Q: How does an antibody grip a surface where charged side chains, which are costly to strip of water, lie among exposed nonpolar rings? The target is bacterial L-rhamnose mutarotase.

Target: MKRKASIMFVHQDKYEEYKQRHDDIWPEMAEALKAHGAHHYSIFLDEETGRLFAYLEIEDEEKWRKMADTEVCQRWWKSMAPLMKTNSDFSPVAIDLKEVFYLD

Starting Fv: VH: QVQLLESGGKLVKPGGSLRLSCAASGFTFSDSSMIWIRQAPGKGLEWISYIFGRSNVKIYADSLMGRFTISRDNAKNSLYLQMNSLRTEDTAVYYCARDSFNNDDDDDTPEYSVHWGQGTLVTVSS VL: DIVMTQSPLSLPVTPGEPASISCRSSQSLLGSGGTTLVEWYLQKPGQSPQLLIYLTSYRASGVPDRFSGSGSGTDFTLKISRVEAEDAGVYYCMQFSPYGYTFGGGTKVEIK

Backbone model:
Amino acid sequence: MKRKASIMFVHQDKYEEYKQRHDDIWPEMAEALKAHGAHHYSIFLDEETGRLFAYLEIEDEEKWRKMADTEVCQRWWKSMAPLMKTNSDFSPVAIDLKEVFYLD
Amino acid sequence: QVQLLESGGKLVKPGGSLRLSCAASGFTFSDSSMIWIRQAPGKGLEWISYIFGRSNVKIYADSLMGRFTISRDNAKNSLYLQMNSLRTEDTAVYYCARDSFNNDDDDDTPEYSVHWGQGTLVTVSS
Amino acid sequence: DIVMTQSPLSLPVTPGEPASISCRSSQSLLGSGGTTLVEWYLQKPGQSPQLLIYLTSYRASGVPDRFSGSGSGTDFTLKISRVEAEDAGVYYCMQFSPYGYTFGGGTKVEIK
């Protein structure tokens, strides 16, 4: 499996709602994430800056890239757009991070 | 200024086909999600189809699945609705619309809007 | 598809008085926390619809603060704290969820 990390951005007054929406994640969305090979998916919030640090492990990069082509992912992105920084297609603005250390 | 202009509405016999167009200007069309909605005379709004920007994922109302096809031509800034096997119940004003969300700056007040065209009338009658 | 049932069908209102419009979904939409993809639209006579409220409670740009939305689960409400003559028209709720996209049947607000 490959380890992936990225930064996303939640609006300052939307922290609690962001968490609540993920606590109540759509079952169809959770199923789609797993079906596209996601494991150990965690999102951490830096409350001082609104940065979201996402970490997950994926089975296969090609399989994972197809997640964005699903109806449920597109609907989820649109539903989350008011809470966070997004591109004009509702996808989250994200900065991919480079792995600089791993200890087994 | 966002502008959306529907065209192609006319009188068609039951069982016929018709393609509607929506000409768009004033925004980056290829990145924008687009919608078709209809309104039968004297009746309420009915959502038909949605096409997401960039991904081109398409969603249809269940009752219309298989008869109507949404498509776009980004080079022409145009949205289309292909309607086949038309029925008298399909008589309506057809609107195109654009979802818009300005979320690029550090402002905590994001702007969401839906811009509608003026509509084009489709009449299905023998 | 989810059915959105609006009430009342017609709402005559005296200018300056409050108004309240209900919308009920046939199934519970999103879970607790009030996070539901419900929008409210106004269609004034002879015009295309315009967005008033999105995500149940957020006002769209340029919408006066006399309009407010609330609700969760199956029950959603649009309130106008003090109706003005320009508020006349037909109001629609709409849901956007994993279960589909549907409008309510509409509520005609008339100024007496």

A: In principle, by pairing the charges while covering the rings. Every structure and binding effect here, however plausible, is a prediction and not a measurement. Numbering is sequential along each chain. Binder residues carry VH or VL; all others are the target's.

Q: Would VH F101Y be preferred over the starting design?

A: Yes, it is predicted to bind better and becomes the incumbent. Either ring at this CDR-H3 position rests against Ala81, Pro82 and Phe90, so the contacts leave the hydroxyl's benefit unexplained.

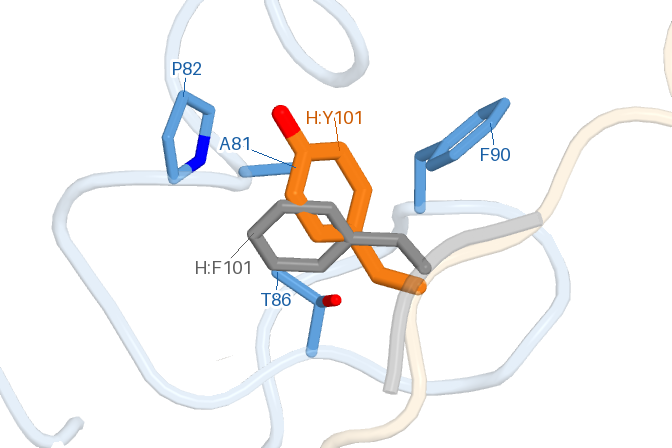
VH F101Y, old side chain gray and new orange, with target Ala81, Pro82 and Phe90 in blue. Throughout, dashed lines are the polar contacts of just the one model drawn; only those that persist from model to model count as bonds in the text.

Q: How does binding shift, if at all, with VL T35V?

A: No shift is predicted, so the incumbent stays. Threonine in CDR-L1 lies against Arg21, whereas the similarly sized valine only grazes it, suggesting that this contact contributes little here.

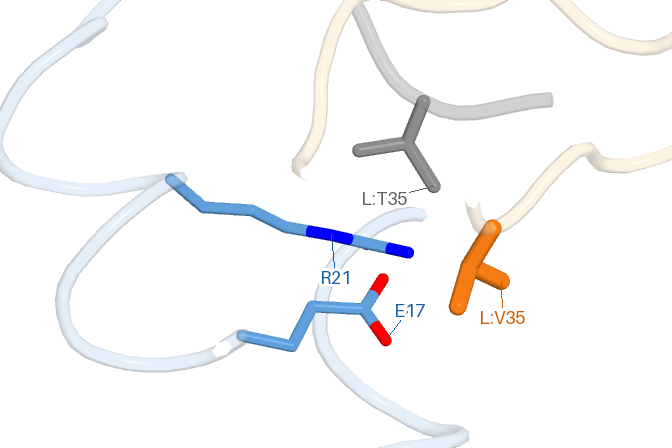
VL T35V near target Glu17 and Arg21, with the old binder overlaid on the new pose.

Q: What's VH S33N/V57T with VL G33D likely to do?

A: Likely diminish binding, so the set is dropped. In the incumbent, VH Val57 meets Glu71 and Gln74, VH Ser33 skims Phe90, and VL Gly33 skims Trp26. The variant cannot be placed reliably, leaving the cause unclear.

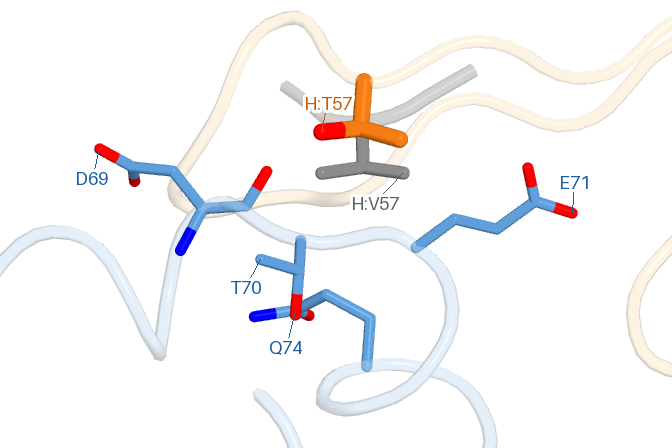
VH V57T overlaid on the earlier pose, near target Asp69, Glu71 and Gln74.

Q: Should I expect VL G33D/T36V/P98K/Y101D to leave binding intact or change it?

A: Expect a change for the better; all four carry forward. In CDR-L3, VL Lys98 keeps proline's Trp26 contact and trades a backbone hydrogen bond to Arg75 for a salt bridge with Glu28. VL Asp101 pairs with Arg75, where tyrosine leaned on Lys78. VL Asp33 and VL Val36 make no lasting contact. Charge pairing may explain the gain, but no substitution is isolated.

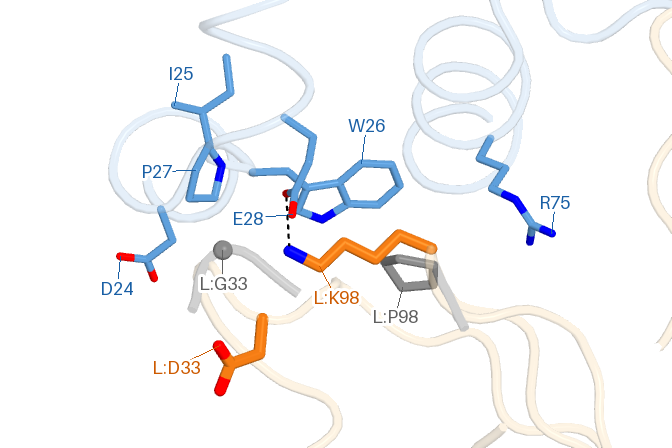
VL G33D/P98K with target Trp26, Glu28 and Arg75.

Q: How would you describe the impact of VH Y101L with VL G31F/S32F?

A: Negligible, by prediction, and the incumbent remains. Leucine still covers Ala81, Pro82 and Phe90 but loses the hydrogen bond that tyrosine now makes to Pro82's backbone. VL Phe32 settles against Asp24, while VL Phe31 hardly reaches the target. Gains and losses may cancel.

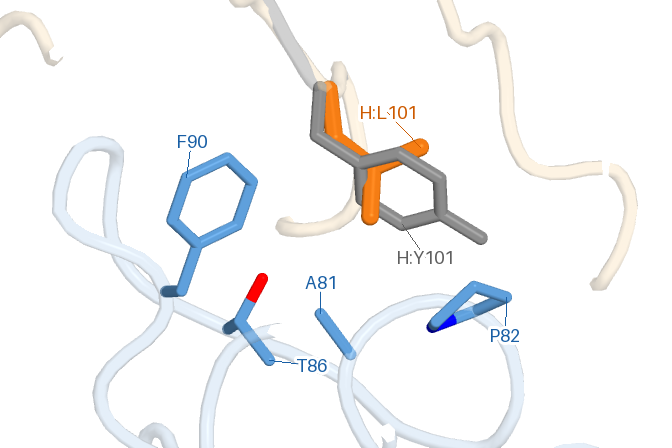
VH Y101L beside target Ala81, Pro82 and Phe90.

Q: Would VH D107L with VL S32Y/L55F/G100P be preferred over the incumbent?

A: No, the incumbent is predicted to bind far better. VL Leu55 sits against Pro82, and the other three original residues only brush the target. Added bulk or a proline-stiffened CDR-L3 could spoil the fit, but the variant has no dependable pose to show it.

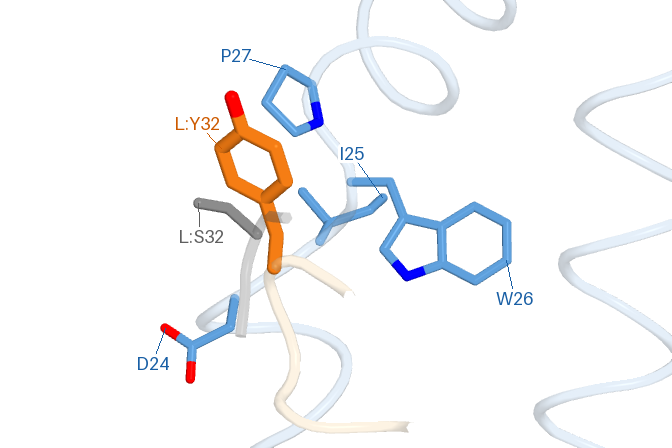
VL S32Y near target Asp24, Ile25, Trp26 and Pro27.

Q: Does binding shift with VH S33N and VL L30Q?

A: Predicted binding shifts upward, and both are kept. VH Asn33 reaches further than serine, contacting Phe90 and hydrogen-bonding to Ser88's backbone. VL Gln30 meets Arg21, where leucine had no stable partner. Nearby, VL Asp33 gains a salt bridge with Lys14, though it approaches the like-charged Glu17. The gains apparently outweigh a lost bridge between VH Asp99 and Lys78.

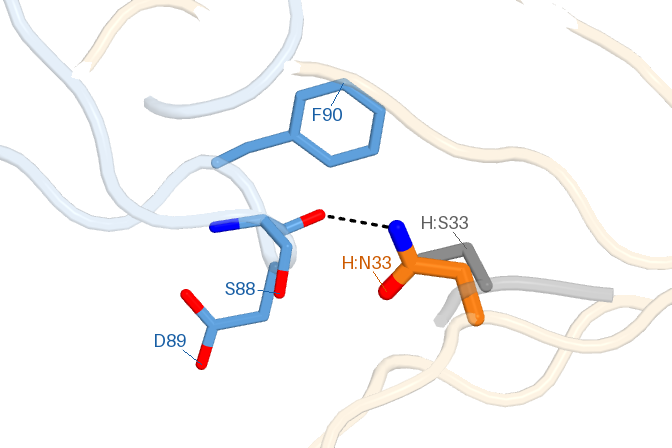
VH S33N with target Ser88, Asp89 and Phe90.

Q: What's VH Y101F/D106R with VL S32G/F96W likely to do?

A: Weaken predicted binding, so the incumbent stands. Three substitutions remove polar links: VH Tyr101's hydrogen bond to Ala81's backbone, VH Asp106's salt bridge with Lys85, and VL Ser32's hydrogen bonds to Glu17 and Gln20. Any could matter. VL Trp96 covers Arg75 and Lys78 as phenylalanine does.

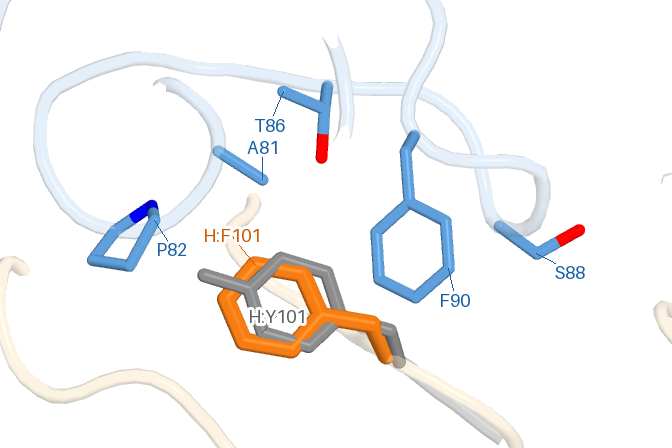
VH Y101F beside target Ala81, Ser88 and Phe90.

Q: Should I expect VH V57T with VL T56N/D101Y to change binding?

A: Yes, expect a large improvement, making this the incumbent. The restored VL Tyr101 hydrogen-bonds to Lys78, replacing aspartate's bridge to Arg75. VH Thr57 merely grazes Asp69, where valine covered Asp69, Glu71 and Gln74. VL position 56 has no steady contact either way.

The pose also moves: VH Asp99 regains Lys78, VH Ser55 switches its hydrogen bond from Gln74 to Asp69, and VH Asn33 loses its bond to Ser88. The benefit may come from this overall reseating.

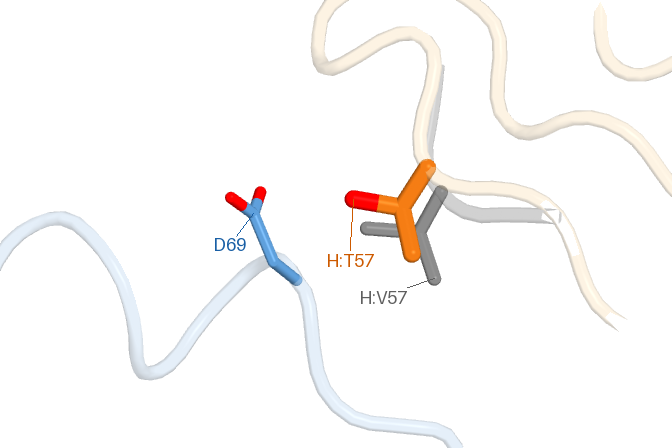
VH V57T near target Asp69, with the old binder overlaid on the new pose.

Q: What is the impact of VH D31H/F52L/Y101V with VL F96Q?

A: Most likely negligible, so none is adopted. VH His31 stays marginal at Asp89, and VH Leu52 preserves packing against Asp69 and Gln74. VH Val101 loses Ala81 and Thr86 but keeps Ser88 and Phe90. VL Gln96 still meets Arg75 and takes over hydrogen bonding to Lys78 from VL Tyr101, which may compensate.

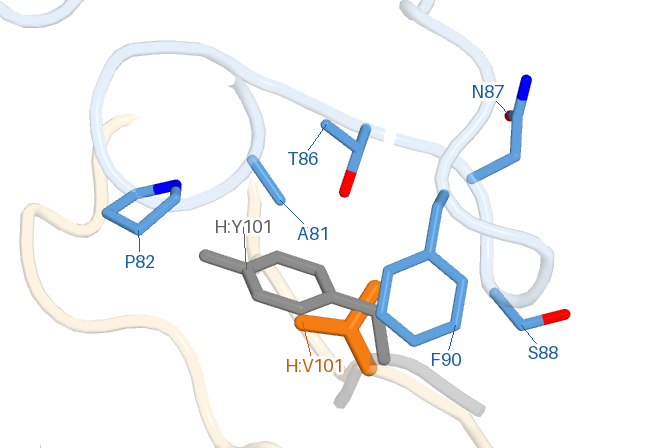
VH Y101V with target Ala81, Ser88 and Phe90.

Q: Would VH T57R/Y101Q/D105K with VL F96D beat the incumbent?

A: No, it is predicted to bind far worse. VL Asp96 gives up phenylalanine's packing against Arg75 and Lys78 without forming a salt bridge, so opposite charge alone seems insufficient. VH Gln101 loses Ala81 and Thr86. VH Arg57 adds a hydrogen bond to Asp69's backbone, while VH position 105 remains unengaged.

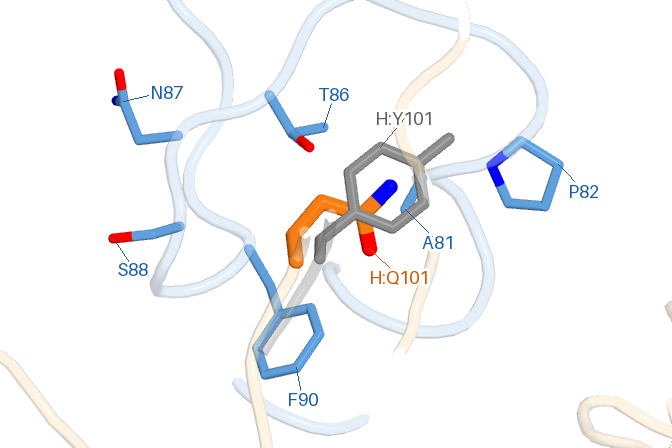
VH Y101Q beside target Ala81, Thr86, Ser88 and Phe90.

Q: How does binding shift, if at all, with VL Y58R?

A: Sharply downward in the prediction, so tyrosine stays. This CDR-L2 position still touches Pro82, but arginine brings positive charge close to Lys14, making repulsion a plausible cause. VH Tyr101 also loses its hold on Ala81 and Thr86, although VH Asp105 gains a bridge to Lys85.

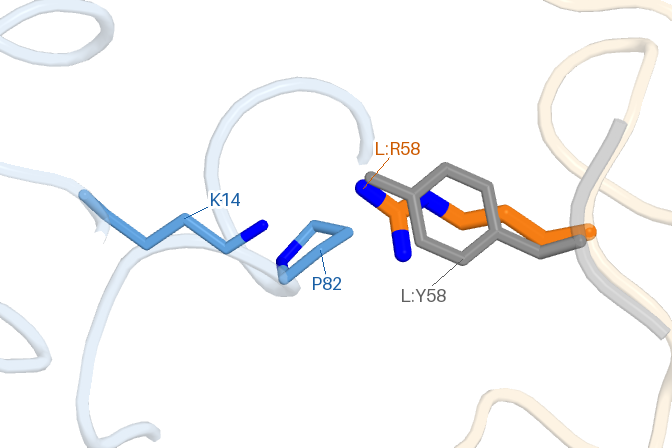
VL Y58R with target Lys14 and Pro82.

Q: What's VH S55H/S100Y/Y101Q with VL S97N likely to do?

A: Reduce predicted binding, leaving the incumbent in place. VH His55 preserves serine's bond to Asp69, VH Tyr100 adds packing against Ser88, and VL Asn97 stays peripheral. However, VH Gln101 again loses Ala81 and Thr86, and VL Phe96 slips off Lys78, which may together explain the decline.

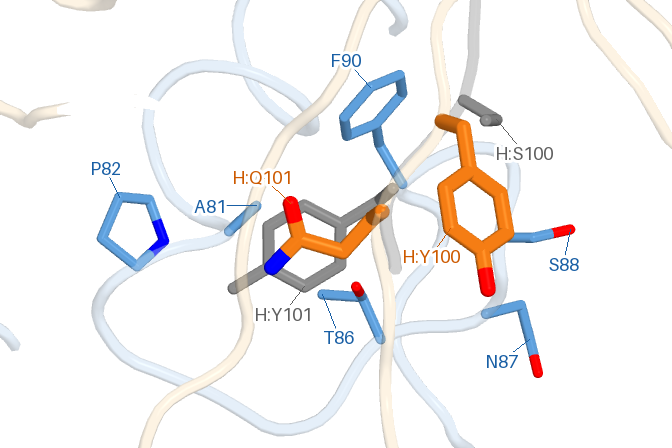
VH S100Y/Y101Q near target Ala81, Ser88 and Phe90.

Q: Should VH D99Q with VL S97N leave binding intact or change it?

A: Expect a change much for the worse; neither is kept. VH Gln99 retains Phe90 but, being neutral, cannot form aspartate's salt bridge with Lys78. VL Glu39 picks up that lysine, while VL Phe96 loses it. The missing aspartate is a reasonable suspect, though VL Asn97, still only brushing Glu71 and Arg75, cannot be cleared.

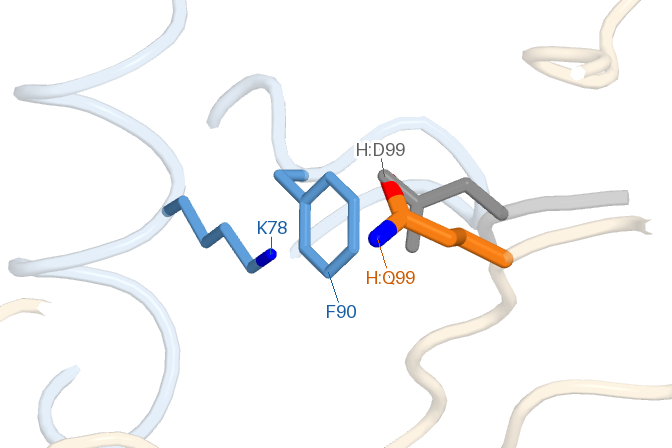
VH D99Q with target Lys78 and Phe90.

Q: How would you describe the impact of VH N33Y/S55H?

A: Strongly negative, by prediction, so it is discarded. VH Tyr33 turns asparagine's faint contacts into hydrogen bonds with Gln74 and Asp89's backbone, plus packing against Phe90. VH His55 keeps Asp69. Yet the pose moves, and VH Tyr101 loses its bonds to Ala81 and Ser88. The added bulk may displace more valuable contacts.

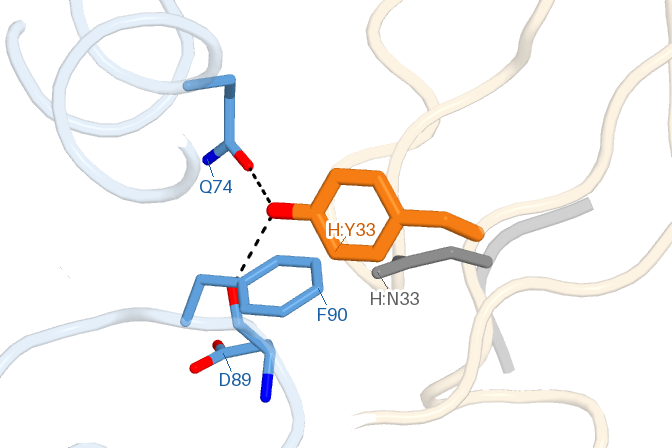
VH N33Y near target Gln74, Asp89 and Phe90, with the old binder overlaid on the new pose.

Q: Which design comes out best overall?

A: The one with VH S33N/V57T/F101Y and VL L30Q/G33D/T36V/T56N/P98K. It is predicted to bind far better than the start, with a confidently modelled interface.

Its sequence: VH: QVQLLESGGKLVKPGGSLRLSCAASGFTFSDSNMIWIRQAPGKGLEWISYIFGRSNTKIYADSLMGRFTISRDNAKNSLYLQMNSLRTEDTAVYYCARDSYNNDDDDDTPEYSVHWGQGTLVTVSS VL: DIVMTQSPLSLPVTPGEPASISCRSSQSLQGSDGTVLVEWYLQKPGQSPQLLIYLNSYRASGVPDRFSGSGSGTDFTLKISRVEAEDAGVYYCMQFSKYGYTFGGGTKVEIK

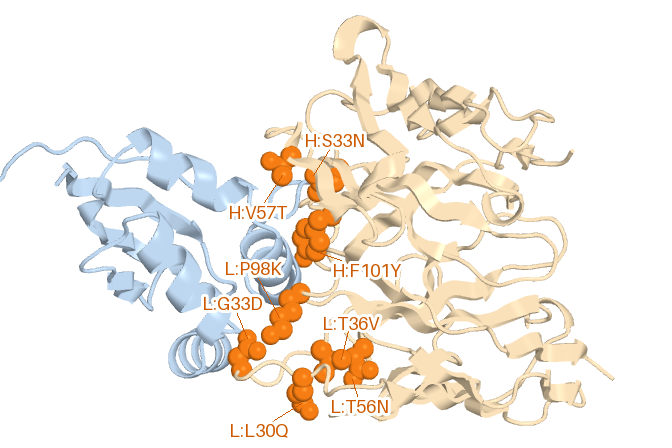
The final complex, target pale blue and binder pale orange, with side chains changed from the start as orange spheres.

Q: What does this target want from a binder?

A: The predictions favor tyrosine at VH 101, covering Ala81 and Phe90 and bonding to the target's backbone. Leucine and valine are tolerated there in combinations, while glutamine appears only in losing designs. Around Lys78, they favor acidic VH Asp99, hydrogen-bonding VL Tyr101 and packing from VL Phe96, though glutamine at VL 96 is tolerated in one combination.

In the best model, VH Arg54 pairs with Asp89 and VL Asp33 with Arg21. The small, polar VH Ser55 and VL Ser32 supply hydrogen bonds, while VL Leu55 and VL Tyr58 cover Pro82.

The predictions disfavor positive charge at VL 58 and, less certainly, a neutral VH 99, an acidic VL 96 or a bulky VH 33. They also favor judging substitutions in context: VH S33N/V57T and VL G33D lose as a trio, yet all three belong to the best design.